Scientist: The antibody Fv covers a stretch of strands, a protruding loop and a helix edge on bacterial single-stranded DNA-binding protein.

The target is: MQKGSVNKVVLIGHLGGNPESRFTPSGAAVANFTLATNESWKDSNGEIQDKTEWHRCVMFGKSAELAGDLLKKGQLIYTEGKLQTRNWEDNNGVKRYTTEVVCEQFTMLGRKMESNNSPSQPMNQQNAGPSTEEIDDDLPF

The starting design is: VH: QVQLVQSGAEVKKPGSSVKVSCKASGGFSSNIGVSWVRQAPGQGLEWMGGIGPYSKRTNYAQKFQGRVTITADESSAYMELSSLRSEDTAVYYCATEDGSELTNSLAYWGQGTLVTVSS VL: DIQMTQSPSTLSASVGDRVTITCRASQNIDDELAWYQQKPGKAPNLLIYKASNLHTGVPSRFSGSGSGTEFTLTISSLQPDDLATYYCQQGYNLFTFGQGTKVEVK

This is the structural model for those sequences.
């Protein structure tokens, strides 16, 4: 255990777009993508509320090459990694911060959202689940 | 922390080639690149090129294109410079990125290898 | 290739002084700039990456700022251990180093 702290992120979500793949000047592979995670609840009036959180994800090395080759917009994945915040300065000299999930691995999940079958639907951008929430975002792993 | 250990100093004649090695203790991480940087006596740093040890992808600075060949496996990287001239007398460093984040910077450096080109 | 120009080439300062070194790129490089410290006979050490992020273990008196084409390394209170040559490096298109800035004791 390092210094008595933990920095761990675990996500199951849908890609917001195809990974953006590249190599650094020294040849390291990099892939960038976003993941959407959805939350639904009923408010005090019984109405369903939805929230989508977008996570900025980055991968390096072999996992980045695999992500670039295999993942597409809308793909449901499991991933784990850590949070990392970097700072930068915009054109007006204002200090800005970007937090990313440095993903160490991913697993493609076999379940597709909605559509052509029974009463299940994973989400792509919004939580559509009336009462099917129990299946669309928590598919078997 | 990665430790990079380079091969020993070399004395070469003009027109010949030199191959410098760089060994990573415990091997290279799969998510980093390895670069070669040289420094002539009393001069600044000059990037020569790099390789992903896992991907085998290489990039070379335009100045060295055609004379430099960089190769690697999971634990060692090699830089070969051909058609040596006296201007190639320099300390040659290998250096790697920090595998924990995308920085486009060189976090870990070898000790350097002096290559002297003289008649 | 992207040209990186440092100023000044040599800088004399006293212990405790605020020291500022600038680096100018020949084209926009966003925030893809790193700073290095090198002492005689030693390999360079990374100080700053992505213009303003301190590398692990670097003292907080070092800071970086800038974006686009103009970048600054600042040492808020110069210490004897900071007497060295400093290099900037762009990572936007391949790597290119500046020519260096030597910091000496006044």
């Amino acid at each position: 255990m390092q210094k008595g702290s933990v920095n761990k992120v675990v996500l199951i979500g849908h890609l917001g777009g195809n990974p953006e793949s590249r190599f650094t000047p020294s040849g390291a592979a990099v892939a960038n993508f976003t993941l959407a995670t959805n939350e639904s609840w009923k408010d005090s009036n019984g109405e369903i509320q939805d929230k989508t959180e977008w996570h900025r994800c980055v991968m390096f090395g072999k996992s980045a090459e695999l992500a670039g080759d295999l993942l597409k917009k809308g793909q449901l994945i499991y991933t784990e990694g850590k949070l990392q915040t970097r700072n930068w300065e915009d054109n007006n000299g204002v200090k800005r911060y970007t937090t990313e999930v440095v993903c160490e691995q991913f697993t493609m999940l076999g379940r597709k959202m909605e559509s052509n079958n029974s009463p299940s639907q994973p989400m792509n951008q919004q939580n559509a689940g009336p009462s099917t929430e129990e299946i669309d975002d928590d598919l078997p792993f | 922390q990665v430790q990079l250990v380079q091969s020993g100093a070399e004395v070469k004649k003009p027109g010949s080639s030199v191959k410098v090695s760089c060994k990573a203790s415990g091997g290279f991480s799969s998510n980093i690149g390895v670069s070669w940087v040289r420094q002539a006596p009393g001069q600044g740093l000059e990037w020569m090129g790099g390789i992903g040890p896992y991907s085998k992808r290489t990039n070379y600075a335009q100045k060295f294109q055609g004379r430099v060949t960089i190769t690697a496996d999971e634990s060692s990287a090699y830089m070969e410079l051909s058609s040596l001239r006296s201007e190639d007398t320099a300390v040659y460093y290998c250096a790697t990125e920090d595998g924990s984040e995308l920085t486009n910077s060189l976090a870990y450096w070898g000790q350097g290898t002096l290559v002297t080109v003289s008649s | 290739d992207i040209q990186m120009t440092q100023s000044p080439s040599t800088l004399s300062a006293s212990v405790g002084d605020r020291v500022t070194i600038t680096c100018r790129a020949s084209q926009n490089i966003d925030d893809e700039l790193a700073w290095y410290q090198q002492k005689p006979g030693k390999a360079p050490n990374l100080l700053i990456y992505k213009a303003s992020n301190l590398h692990t273990g670097v003292p907080s008196r070092f800071s970086g700022s800038g974006s686009g084409t103009e970048f600054t390394l600042t040492i808020s209170s110069l210490q004897p251990d900071d007497l060295a040559t400093y290099y900037c490096q762009q990572g936007y298109n391949l790597f290119t180093f500046g020519q260096g800035t030597k910091v000496e004791v006044k």

Colleague: Structures and binding effects here are computational judgments from a model, not measurements. Numbering runs sequentially along each chain. Binder residues carry VH or VL; the others belong to the target.

Scientist: What does VH G33D + VL S52N + VL G91A do? VH G33 grazes S26 and A28, VL S52 hydrogen-bonds to N87, and VL G91 brushes P25.

Colleague: It is expected to reduce affinity. No reliable pose emerges; perhaps the glycine sites lack room, but no single mutation can be blamed.

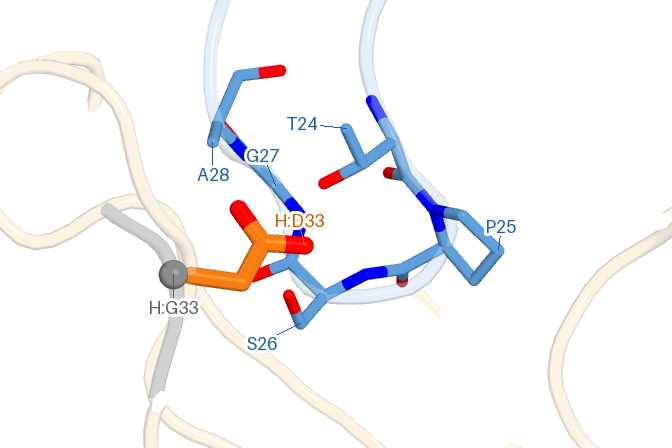
VH G33D is overlaid on the earlier pose near S26 and A28, with the old side chain gray, the new orange and target residues blue. Throughout, dashed lines are the polar contacts of just the one model drawn; the text counts only contacts that most of the models share.

Scientist: And VH G33I + VH N59D? Besides that glycine, this replaces an asparagine that rests on P25 and hydrogen-bonds to the T24 and P25 backbone.

Colleague: Predicted binding is reduced, and placement is uncertain. Aspartate cannot donate hydrogen bonds as asparagine does, which may contribute.

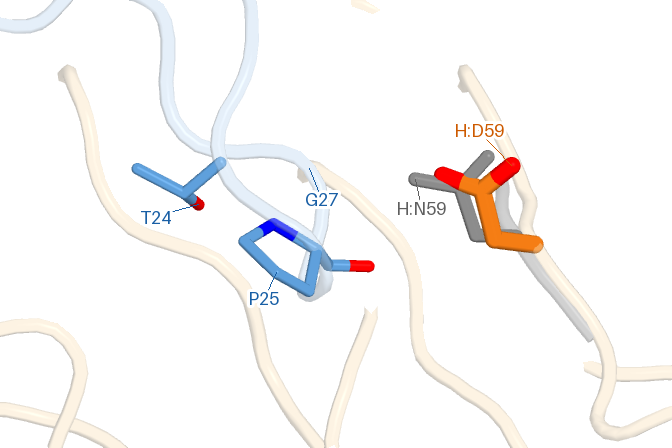
VH N59D is overlaid on the earlier pose beside T24 and P25.

Scientist: What about VH S55L + VL N53Q? The serine contacts F23 and hydrogen-bonds to the G27 backbone, while the asparagine hydrogen-bonds to N87.

Colleague: The pair is expected to hurt. The pose is unresolved, though longer side chains could misalign those bonds.

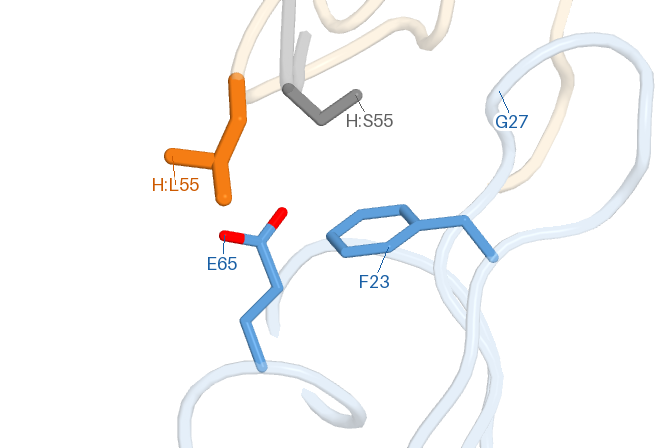
VH S55L is overlaid on the earlier pose near F23 and G27.

Scientist: VL D31, in CDR-L1, lies against W88. How does VL D31M fare?

Colleague: It is predicted to be damaging. Without a dependable pose, I can only infer that a short, acidic residue suits this site.

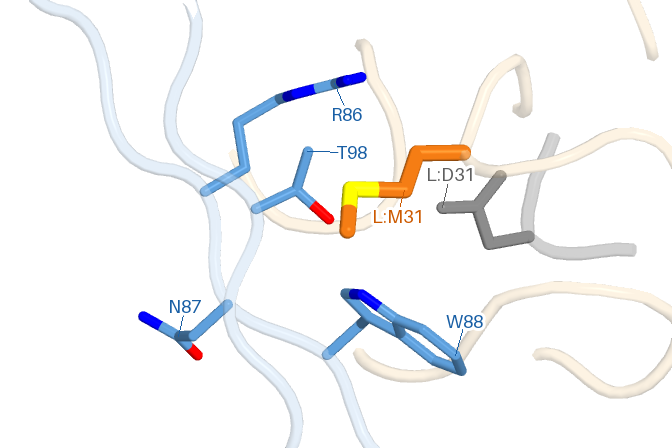
VL D31M appears with R86, N87 and W88.

Scientist: Consider VH G52T + VL L94W. The glycine shares a backbone hydrogen bond with S26, and the leucine skims P25.

Colleague: That is predicted to destabilize the complex. No convincing arrangement emerges, possibly because added bulk crowds the target loop.

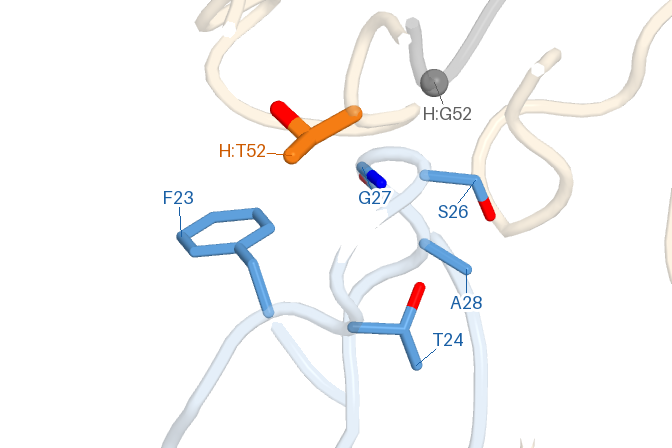
VH G52T is overlaid on the earlier pose beside S26 and G27.

Scientist: How about VH G33H + VH S55K, at the glycine near S26 and the serine against F23?

Colleague: Affinity is expected to fall, so the starting design remains the current lead. The geometry is uncertain, but crowding would fit all three VH G33 replacements, though none occurs alone.

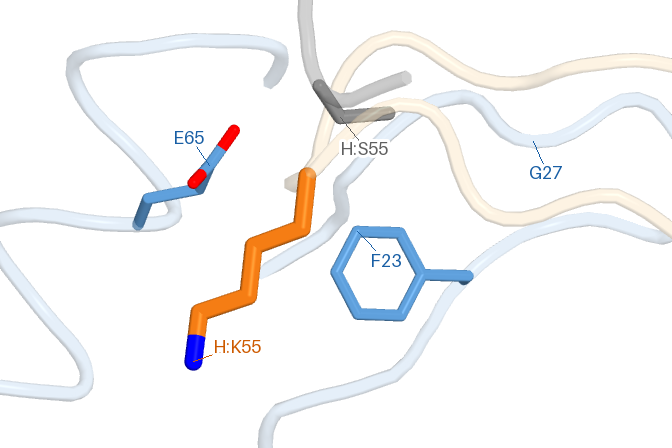
VH S55K is overlaid on the earlier pose near F23, G27 and E65.

Scientist: Take VH E101I + VL Y92G. The CDR-H3 glutamate touches and hydrogen-bonds to Q84; the tyrosine has no consistent target contact.

Colleague: Predicted binding is improved, making this the current lead. Isoleucine lies against Q84 without the hydrogen bond, glycine makes no stable contact, and VH E97 loses its bond to S26. Nonpolar packing may suffice at Q84, though either mutation could be responsible.

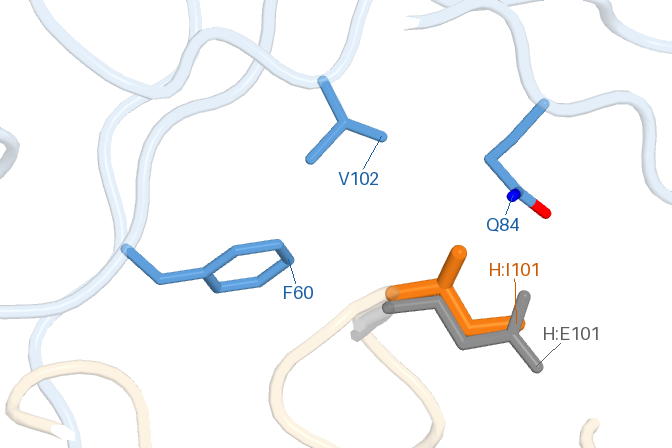
VH E101I is shown with F60, Q84 and V102.

Scientist: VH S100 now lightly touches F60, K82, Q84 and V102. What does VH S100T do?

Colleague: It is expected to help and is carried forward. Threonine only grazes F60, K82 and V102, so contacts don't explain the gain. Its branching might steady CDR-H3.

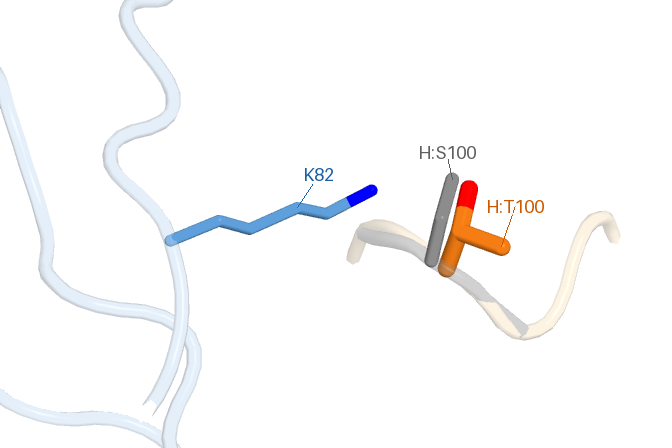
VH S100T appears beside K82.

Scientist: And VL D31I + VL N53I? The aspartate now forms a salt bridge with R86, and the asparagine hydrogen-bonds to N87.

Colleague: This candidate is predicted to be damaging and is dropped. VL I31 merely brushes N87, VL I53 has no lasting contact, and VL G66 loses its bond to E89. VH I101 also leaves Q84, although VH E97 regains S26. Losing the polar pairings is the likely cost.

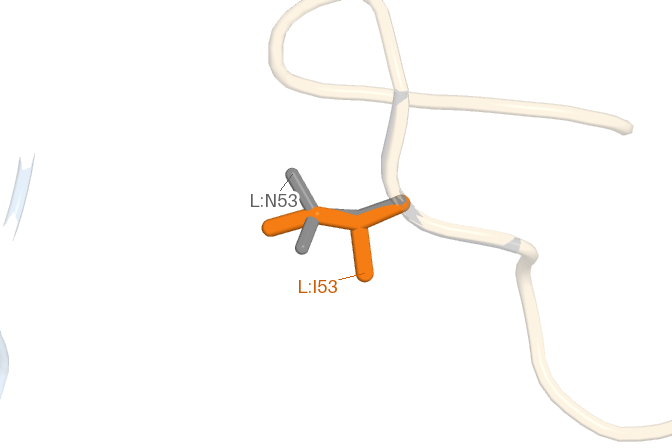
VL N53I is shown with the old binder overlaid on the new pose.

Scientist: What of VH L102Y + VL L94A + VL F95Y? VH L102 sits against V30 and F60, while VL L94 skims P25 and VL F95 presses on it.

Colleague: They are expected to enhance affinity and join the current lead. All three keep their partners, while hydrogen bonds from VH S55 to G27 and VH N59 to T24 disappear. Shape may fit better, but the contacts offer no clear explanation.

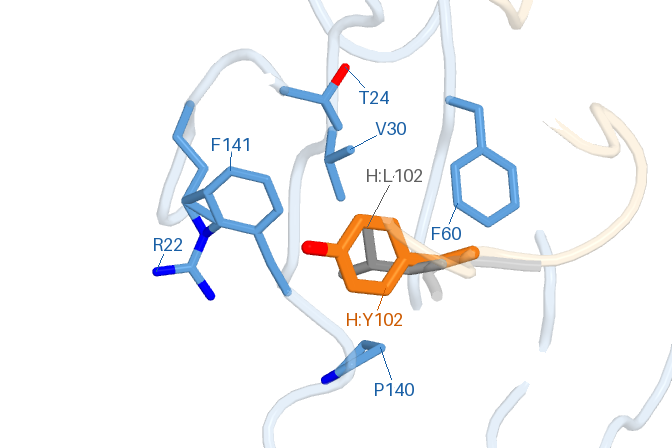
VH L102Y is shown with R22, V30 and F60.

Scientist: VH R57, in CDR-H2, leans on F23. What happens with VH R57T?

Colleague: Predicted binding is sharply reduced, so arginine stays. Threonine still meets F23, and hydrogen bonds to G27 and Q84 appear elsewhere, but VH N59 loses its bond to P25. Arginine's long, cationic side chain may suit the aromatic ring better.

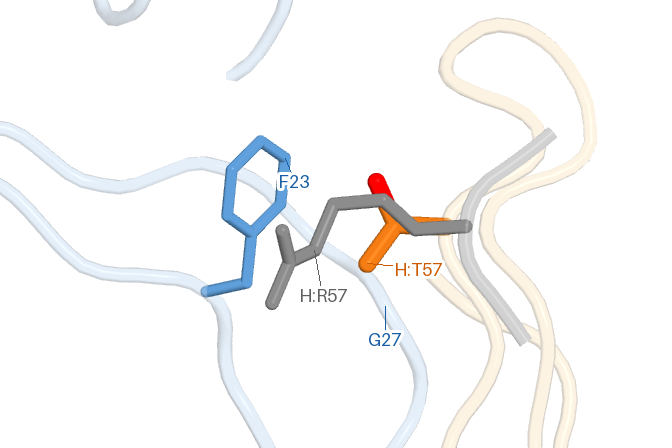
VH R57T appears with F23 and G27.

Scientist: How about VH G50L + VH Y102W? The glycine grazes P25 and S26; the tyrosine covers V30 and F60.

Colleague: They are predicted to destabilize the complex severely and are set aside. There is no trustworthy pose, and either enlargement could overfill its site.

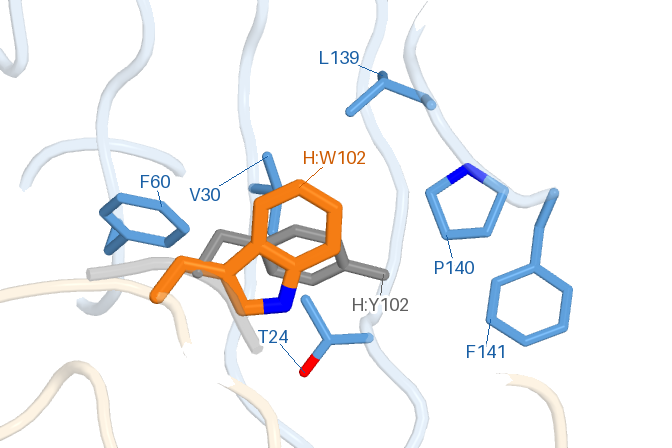
VH Y102W is shown near T24, V30 and F60.

Scientist: And VH G52I + VH I101L? The glycine now brushes S26 and G27, and the isoleucine rests on Q84.

Colleague: That is expected to hurt badly, leaving the current lead unchanged. Placement is unreliable. Both VH G52 replacements could crowd the loop, but neither is isolated.

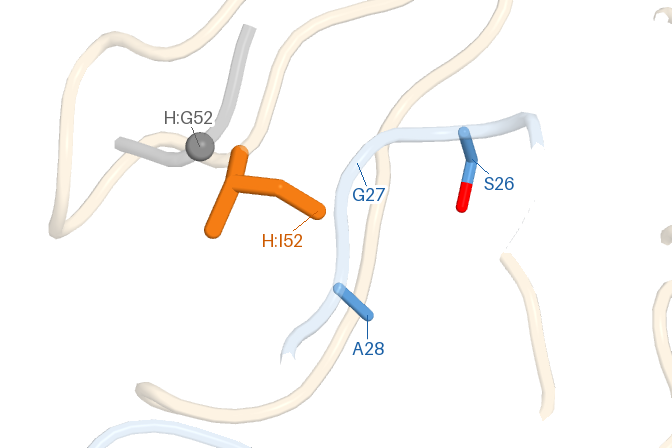
VH G52I appears beside S26, G27 and A28.

Scientist: What about VH R57T + VH Y102L, changing the arginine on F23 and the tyrosine on V30 and F60?

Colleague: Affinity is expected to drop steeply, so neither is kept. Both retain those partners; S26 loses a hydrogen bond to VH S35 while gaining others. VH R57T alone carries a large predicted penalty, so leucine's share is unclear.

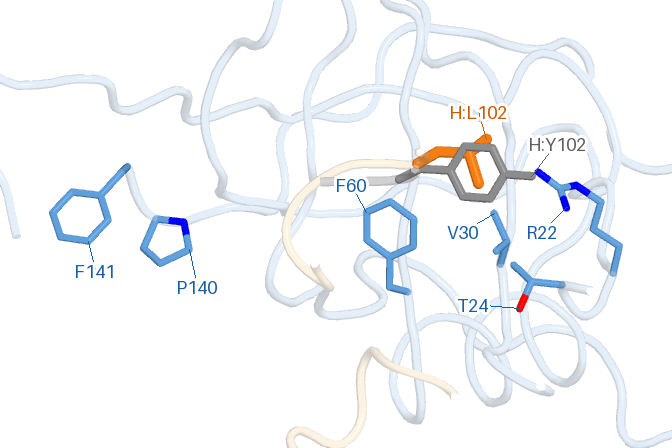
VH Y102L is shown with R22, V30 and F60.

Scientist: Consider VH I32V + VH N104F. The isoleucine just reaches A28, and the asparagine skims T24 and P25.

Colleague: This candidate is predicted to stabilize the complex and becomes the current lead. Valine still grazes A28, while phenylalanine spreads across R22, F23, T24 and V30. VH E97 bonds to S26 again, the VH T100 backbone bonds to Q84, and VL K50 meets R86. The ring plausibly fills underused space, although valine may contribute.

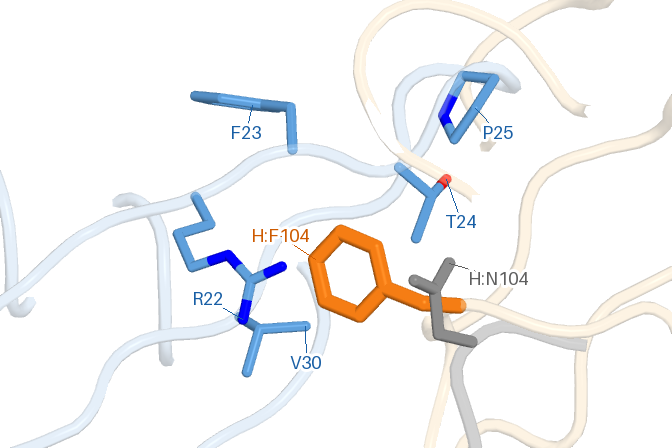
VH N104F appears among R22, F23, T24, P25 and V30.

Scientist: VH P53 rests against A28. What does VH P53I do?

Colleague: It is predicted to be advantageous and is retained. Isoleucine has no persistent target contact, so contacts don't explain this. Removing proline might let CDR-H2 relax.

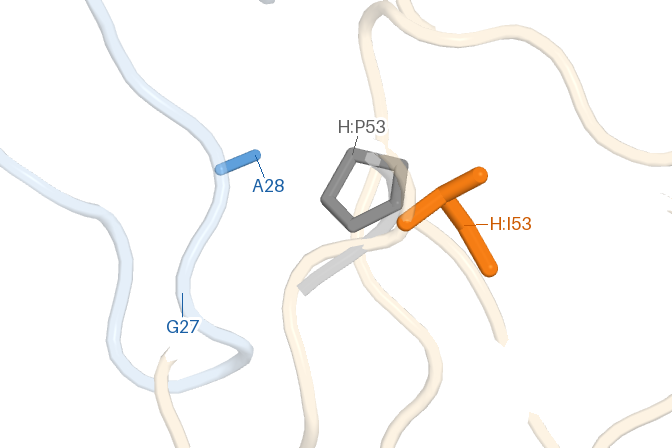
VH P53I is shown near G27 and A28.

Scientist: And VH R57F + VL Y95F, where the arginine meets F23 and the tyrosine meets P25?

Colleague: Predicted binding is reduced, and the current lead stands. Both contacts persist, leaving the cause unclear; the lost charge or hydroxyl could matter.

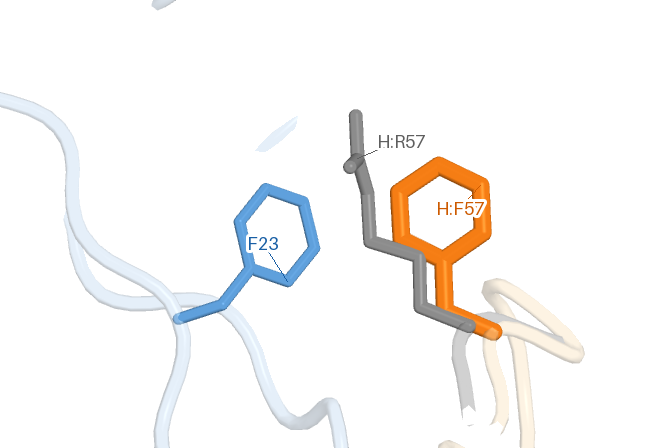
VH R57F appears beside F23.

Scientist: Which design comes out best?

Colleague: The one combining VH I32V + P53I + S100T + E101I + L102Y + N104F with VL Y92G + L94A + F95Y. Its predicted binding is greatly improved over the start, and its interface is confidently modelled.

Its sequence is: VH: QVQLVQSGAEVKKPGSSVKVSCKASGGFSSNVGVSWVRQAPGQGLEWMGGIGIYSKRTNYAQKFQGRVTITADESSAYMELSSLRSEDTAVYYCATEDGTIYTFSLAYWGQGTLVTVSS VL: DIQMTQSPSTLSASVGDRVTITCRASQNIDDELAWYQQKPGKAPNLLIYKASNLHTGVPSRFSGSGSGTEFTLTISSLQPDDLATYYCQQGGNAYTFGQGTKVEVK

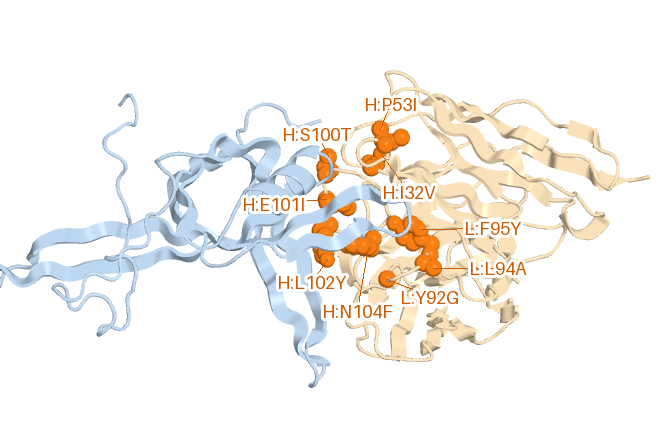
The final complex shows the target in pale blue and the binder in pale orange, with changed side chains as orange spheres.

Scientist: So what does this target want from a binder?

Colleague: The predictions favor a close, hydrogen-bonded grip on T24 through G27, using polar VH S35, S55, N59 and E97 and the backbone of VH I51 and G52. Around it they favor aromatics: VH F104 across R22 to P25 and V30, VH Y102 on V30, V58 and F60 with a hydrogen bond to R22, and VH W47 and VL Y95 on P25. Branched VH T100 and I101 suit the Q84 region, and long, cationic VH R57 suits F23.

Elsewhere the favored light-chain contacts are largely polar: acidic VL D31 and VL E32 pair with R86 and R22, respectively, while VL S52 and VL N53 hydrogen-bond to N87.

The predictions argue against threonine at VH 57 and hydrophobic replacements for VL D31. They also disfavor enlarging VH G33, G50, G52 or S55, or replacing VL N53, although that evidence comes only from combined mutations.